# Substitutions at a minibinder's interface with a clan AA aspartic protease

A tyrosine on one strand of the target, set among aromatic and aliphatic side chains with lysines nearby, marked the site examined here. The target was a clan AA aspartic protease from Saganbacteria, and the binder a 71-residue miniprotein. All structures and effects on binding were computed rather than measured.

Target sequence: MDGIVNSNFEPLIKIGLLVENKRKDFEAVIDTGFNGFISIPQKIIELTSWQFIGYEAYELASGEIIKDKVYLGDILFCKKKKYTYILSNKTNDILVGTKLFINKVLTINFKSKKVGISDA

Starting binder: MVEKIYKINVKNLKEPISIPLSKDKPNALRVSIEDGKGKLEVYDEDATDPRIIMALVENLGDDFEGIKIEQ

Predicted complex (target, then binder):
Amino acid sequence: MDGIVNSNFEPLIKIGLLVENKRKDFEAVIDTGFNGFISIPQKIIELTSWQFIGYEAYELASGEIIKDKVYLGDILFCKKKKYTYILSNKTNDILVGTKLFINKVLTINFKSKKVGISDA
Amino acid sequence: MVEKIYKINVKNLKEPISIPLSKDKPNALRVSIEDGKGKLEVYDEDATDPRIIMALVENLGDDFEGIKIEQ
């Protein structure tokens, strides 16, 4: 079992991050409507040694254009170190997008409240 | 014409590959090994570093291990 569905029907997984040179597990929400890799609060990123690589602009559903900092760094995803593209956010939530599941099968069972991730 | 060249860390690259940045630019990026080291050539004059790196992560997956960005 790679993750769970919570009482609000949100699919959750744990992501390992190296924060202040110490591995910590963080809860992340799987968001299939997010077409990126991972979005991490700036407050958390500031405690890492991740490489700043610039800004990315994107359009919200409202039509508003926003710019967020982007980084390159390692995360622990599915028990493996993954060097990935990281979008910062101004919220308190970590979101995992569809691109972290490239070449994988994501299974979300809302009855058993289990999340599974396997190789495709 | 090559617009930019980067030094990159990549594993398991047996042959040079081309990576698209868009449907209209299927050969915008070329990844190869030169003198035992990873090399990225960029053929898209409008490509930004975040856009290039996103494509590297997307297309190389676990084989992409780093990129040297100089100021």

Each round applied paired substitutions to the baseline, the best design up to that point, so neither member's effect was isolated.

## The helix over the hydrophobic patch

Round 1 changed binder methionine 54 to tyrosine and aspartate 62 to tryptophan. Met54, in the helix, had rested on target Tyr85, while Asp62, in the following loop, had formed a salt bridge with target Lys82. In short, binding was predicted to be much worse. No reliable complex emerged; added bulk or the lost charge may have been responsible.

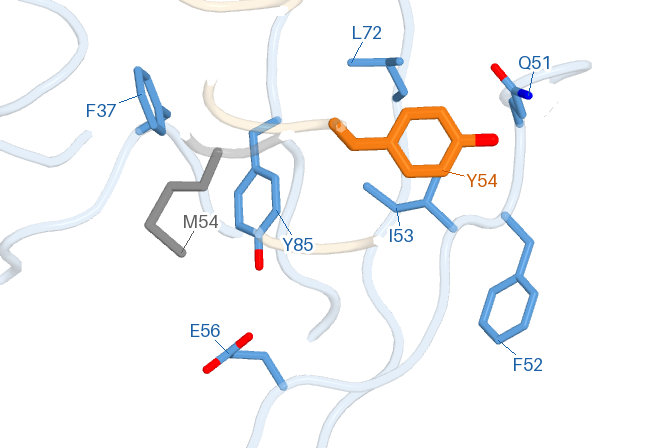
Binder methionine 54 (gray) to tyrosine (orange), overlaid on the earlier pose, with target residues including Phe37, Glu56 and Tyr85 (blue). Only one of the repeated predictions is pictured each time, with dashes for its possible hydrogen bonds; a bond that most other predictions lack is treated as absent in the text.

Round 2 changed helix residues isoleucine 53 and valine 57 to leucine. The former had contacted the target's own Ile53 and Leu72, the latter target Phe37. This binder was predicted to engage much less tightly than the baseline. Leu53 kept the same partners and Leu57 also reached target Thr84 and Tyr85, but binder Phe64 left target Leu72. The longer side chain at 57 may have crowded the helix.

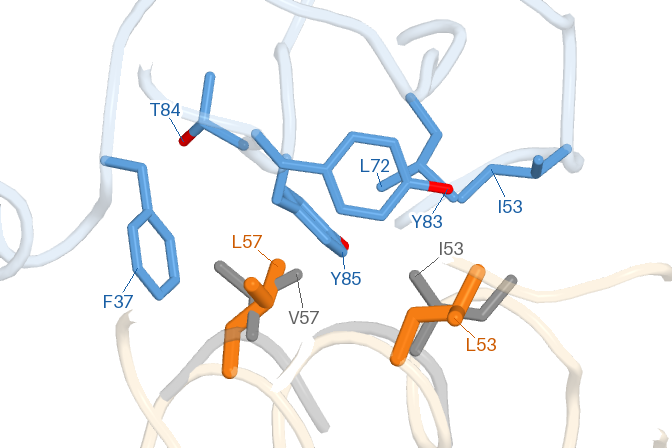
Binder isoleucine 53 and valine 57 to leucine, with target Phe37, Ile53, Leu72 and Tyr85.

Round 3 changed proline 50 to leucine and valine 57 to isoleucine. These helix residues had lain against target Gly54 and Val70, and against Phe37, respectively. On assessment, the variant's computed binding was weaker than the baseline's. Leu50 met target Ile53, Tyr55 and Val70, and Ile57 added Thr84 and Tyr85. Binder Glu58 traded its salt bridge with target Lys99 for a hydrogen bond to Tyr85, and binder Phe64 again left Leu72, suggesting that the larger residues shifted the helix.

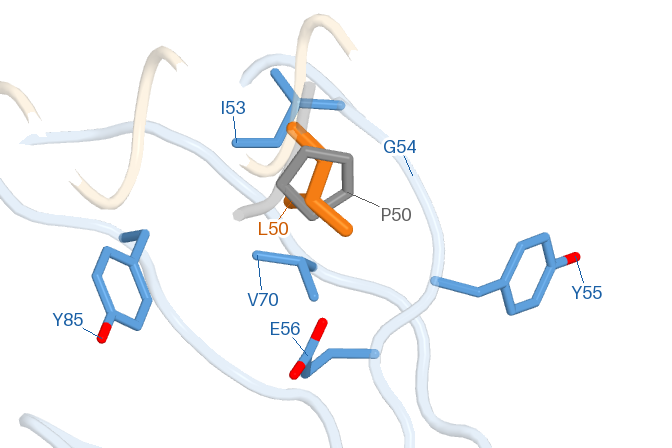
Binder proline 50 to leucine, with target Ile53, Gly54, Tyr55 and Val70.

## The helix and the C-terminal strand

Round 4 changed isoleucine 53 to glutamine and glutamate 65 to arginine. The isoleucine had touched target Ile53 and Leu72; Glu65, on the binder's C-terminal strand, had grazed target Tyr83. The prediction, in brief, was worse binding. Gln53 retained both neighbours, while Arg65 formed a salt bridge with target Asp74 and lay along Tyr83 with a backbone hydrogen bond. Binder Asp62 exchanged target Lys82 for the Tyr83 backbone. Placing a polar amide among hydrocarbon side chains possibly outweighed the gains.

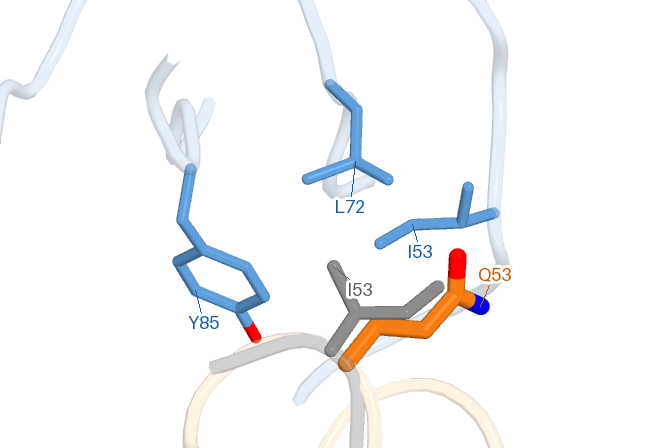
Binder isoleucine 53 to glutamine, with target Ile53, Leu72 and Tyr85.

Round 5 changed glutamate 65 to threonine and glycine 66 to glutamine, at strand positions that had only brushed target Tyr83. The resulting binder was expected to hold the target far less tightly than the baseline. It could not be placed with confidence, which such light original contacts did not explain.

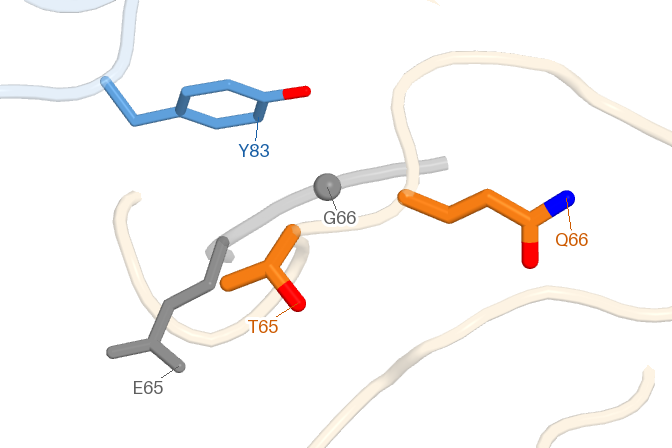
Binder glutamate 65 to threonine and glycine 66 to glutamine, with target Tyr83.

Round 6 changed glutamate 3 to lysine and methionine 54 to isoleucine. Glu3, on the first strand, had no lasting partner on the target; Met54 had touched target Tyr85. Modelled binding was much weaker than the baseline's. No dependable arrangement was found, perhaps because isoleucine, branched near the backbone, suits a helix less well and lacks methionine's reach.

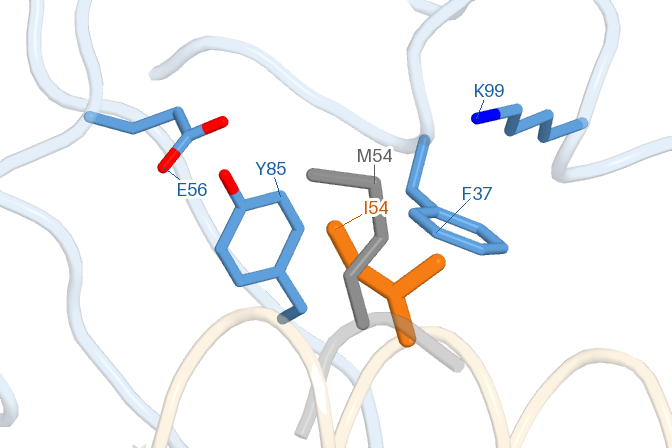
Binder methionine 54 to isoleucine, with target Phe37, Glu56, Tyr85 and Lys99.

Round 7 changed glutamate 58 to asparagine and glutamate 65 to serine. Helix residue Glu58 had lain against target Lys99 in a salt bridge, and Glu65 had skimmed target Tyr83. The computed result was much poorer binding. The complex was uncertain, but the shorter, neutral asparagine could not have preserved the charge pair.

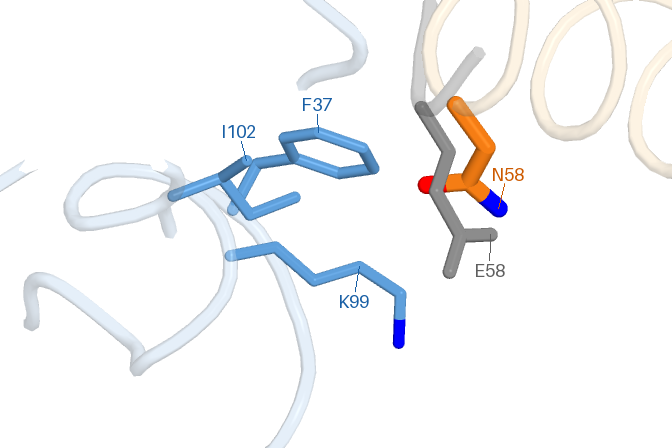
Binder glutamate 58 to asparagine, with target Phe37, Lys99 and Ile102.

Round 8 changed glutamate 58, the partner of target Lys99, to methionine, and isoleucine 67 to leucine. The strand backbone at Ile67 had hydrogen-bonded to target Gln51. The binder bearing both was predicted to engage far less tightly than the baseline. Its placement was again unresolved, consistent with a need for charge at 58 that length alone could not meet.

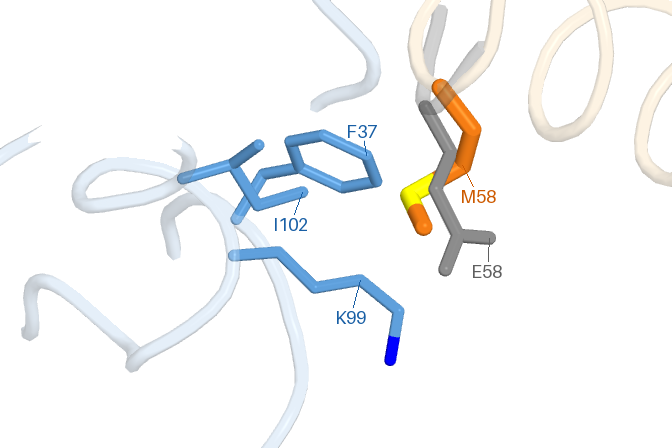
Binder glutamate 58 to methionine, with target Phe37, Lys99 and Ile102.

## The helix face opposite target Phe37, Val70 and Tyr85

Round 9 changed asparagine 9 to glutamate and methionine 54 to valine. Asn9, on the first strand, had made no consistent target contact, whereas Met54 had met target Tyr85. The variant was computed to bind much less strongly than the baseline. No convincing complex formed; valine probably shared isoleucine's drawbacks of branching and short reach.

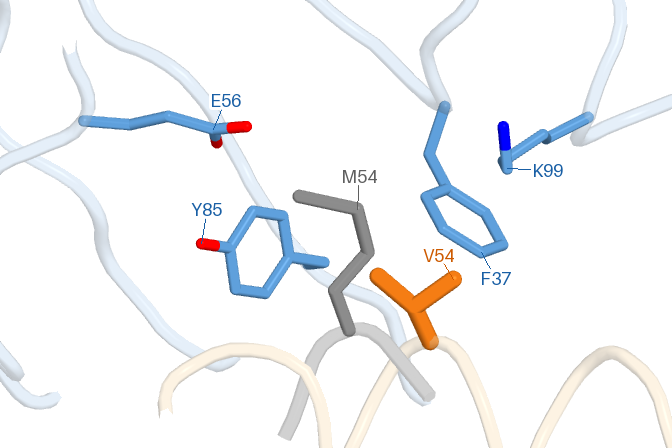
Binder methionine 54 to valine, with target Phe37, Glu56, Tyr85 and Lys99.

Round 10 changed proline 50 to alanine and isoleucine 53 to valine. The proline had touched target Gly54 and Val70, the isoleucine target Ile53 and Leu72. In short, binding was predicted to be better, and this variant became the baseline. Ala50 contacted only Val70, and Val53 kept both partners. Smaller nonpolar residues may have let the helix settle more comfortably on the target's strands.

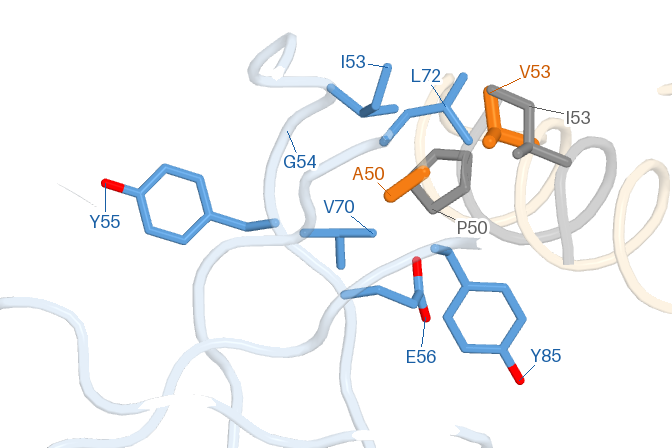
Binder proline 50 to alanine and isoleucine 53 to valine, with target Ile53, Gly54, Val70 and Leu72.

Round 11 changed methionine 54 to phenylalanine and asparagine 59 to tyrosine. In the new baseline, Met54 had contacted target Glu56, Val70 and Tyr85, while helix residue Asn59 had no regular partner. This binder was predicted to engage more tightly and was carried forward. Phe54 lay against target Phe37, Tyr85 and Lys99, and Tyr59 still lacked a stable contact. Aromatic packing was the likelier explanation, although Tyr59 could have contributed indirectly.

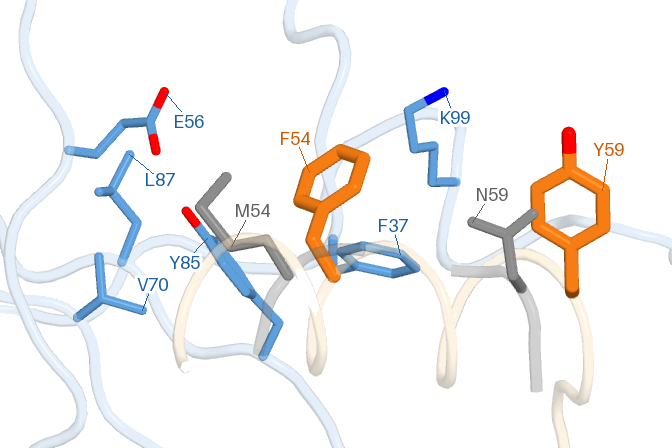
Binder methionine 54 to phenylalanine and asparagine 59 to tyrosine, with target Phe37, Tyr85 and Lys99.

Round 12 changed phenylalanine 54 to leucine and aspartate 62 to tyrosine. Phe54 had sat among target Phe37, Tyr85 and Lys99, and Asp62 had paired with target Lys82. On assessment, modelled binding fell far below the baseline's. No trustworthy complex resulted, plausibly reflecting loss of the ring at 54, the salt bridge or both.

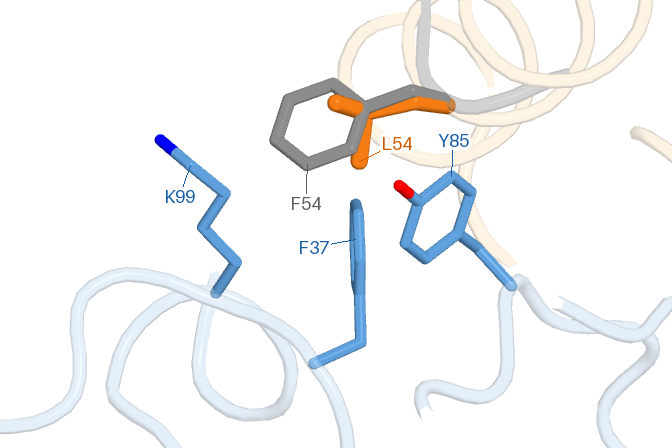
Binder phenylalanine 54 to leucine, overlaid on the earlier pose, with target Phe37, Tyr85 and Lys99.

Round 13 changed aspartate 49 to leucine and valine 57 to alanine, both in the helix. Asp49 had grazed target Ile53, and Val57 had touched target Phe37 and Thr84. The prediction was worse binding. Leu49 settled against Ile53 and binder Phe64 regained target Leu72, but Ala57 kept only Phe37. Binder Ile69 and Gln71 also lost hydrogen bonds to target Gln51 and Phe52. Alanine may have underfilled a space that leucine and isoleucine had crowded.

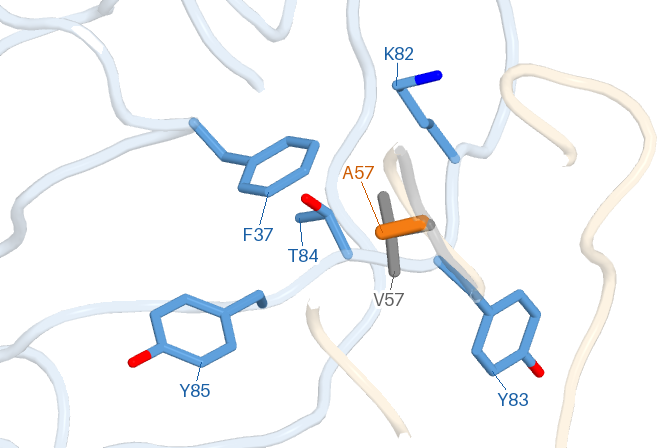
Binder valine 57 to alanine, with target Phe37, Thr84 and Tyr85.

## Contacts around target Tyr83 and Tyr85

Round 14 changed glycine 66 to histidine and isoleucine 67 to methionine. Both strand residues had made glancing contact with target Tyr83, and Ile67 also with target Leu72. The binder bearing them was expected to engage more tightly and became the baseline. His66 rested against Tyr83 and hydrogen-bonded to it, while Met67 made a backbone hydrogen bond to the same residue. Together they probably secured the strand.

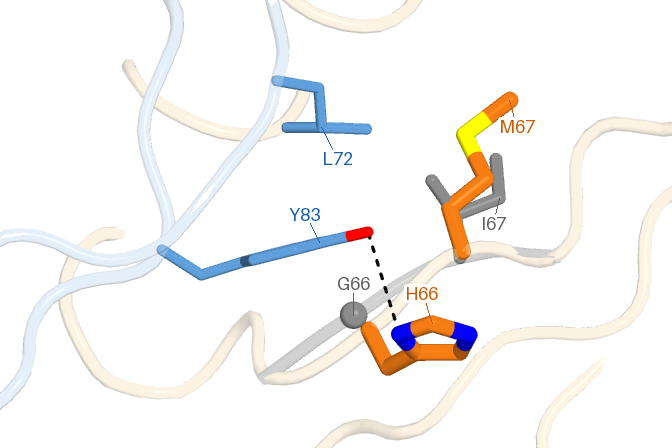
Binder glycine 66 to histidine and isoleucine 67 to methionine, with target Leu72 and Tyr83.

Round 15 changed arginine 51 to tryptophan and phenylalanine 54 to isoleucine. Helix residue Arg51 had no persistent target contact; Phe54 had touched target Phe37, Tyr85 and Lys99. The variant's computed binding was much weaker than the baseline's. Its position was undetermined, suggesting that isoleucine could not stand in for the broad ring.

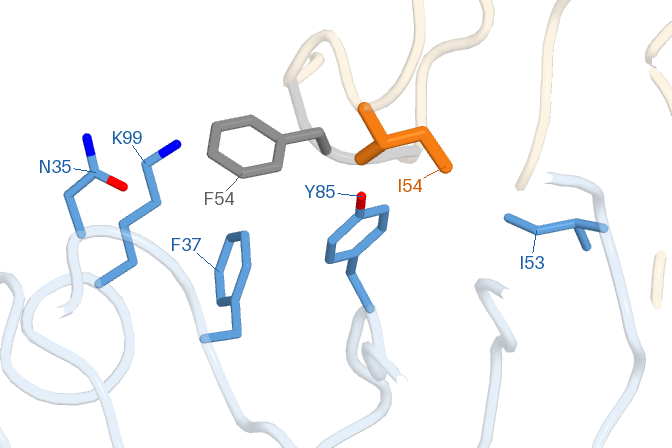
Binder phenylalanine 54 to isoleucine, with target Asn35, Phe37, Tyr85 and Lys99.

Round 16 changed phenylalanine 54 to valine and glutamate 65 to aspartate. Phe54 had the same partners, and Glu65 had lightly touched target Tyr83. Briefly, binding was predicted to be far worse. No reliable arrangement appeared, and valine was probably too short to span target Phe37 and Tyr85.

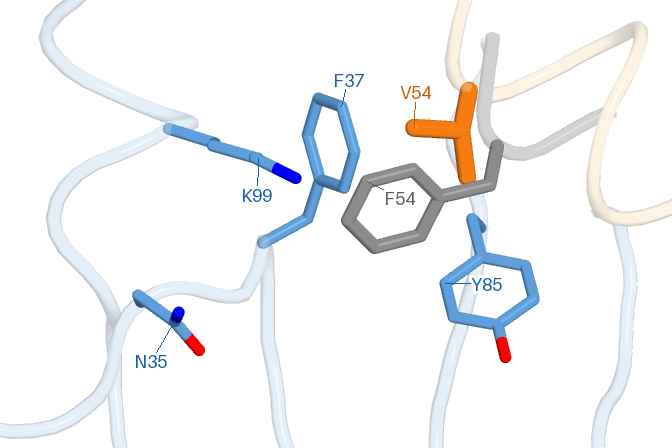
Binder phenylalanine 54 to valine, with target Asn35, Phe37, Tyr85 and Lys99.

Round 17 changed glycine 61 to alanine and phenylalanine 64 to tyrosine, both in the binder's loop. Gly61 had brushed target Lys82, and Phe64 had leaned on target Tyr83. This binder was modelled to engage much less tightly than the baseline. The complex was poorly defined; alanine may have strained the loop, or the added hydroxyl may have lacked room.

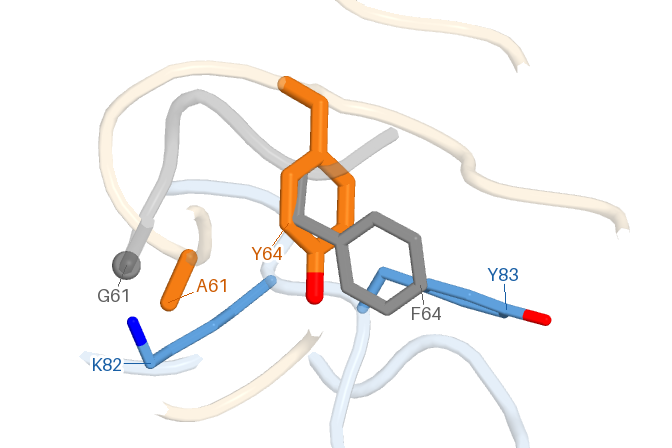
Binder glycine 61 to alanine and phenylalanine 64 to tyrosine, with target Lys82 and Tyr83.

## The interface as a whole

The best design came from round 14 and carried Ala50, Val53, Phe54, Tyr59, His66 and Met67. It was predicted to bind far better than the starting design, with a confidently modelled interface.

Final binder: MVEKIYKINVKNLKEPISIPLSKDKPNALRVSIEDGKGKLEVYDEDATDARIVFALVEYLGDDFEHMKIEQ

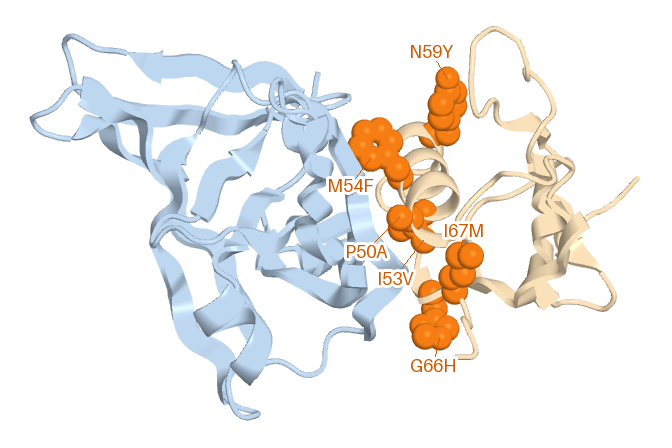
The final complex, with the target pale blue, the binder pale orange and side chains differing from the start as orange spheres.

The predictions favored a nonpolar helix face of closely matched sizes: alanine at 50 over target Val70, valine at 53 over target Ile53, Leu72 and Tyr85, phenylalanine at 54 against target Phe37, Tyr85 and Lys99, and valine at 57 against target Phe37 and Thr84. They also favored acidic residues at 58 and 62, opposite target Lys99 and Lys82. Target Tyr83 was best served by binder Phe64, a hydrogen-bonding ring at 66 and the backbone at 67, while binder Ile69 and Gln71 hydrogen-bonded to target Gln51 and Phe52.

With the caution that all substitutions came in pairs, the predictions disfavored leucine at 50, leucine or glutamine at 53, branched aliphatic residues or tyrosine at 54, and a larger or smaller residue at 57. They likewise argued against removing either acidic partner of the lysines or altering the loop at Gly61 and Phe64.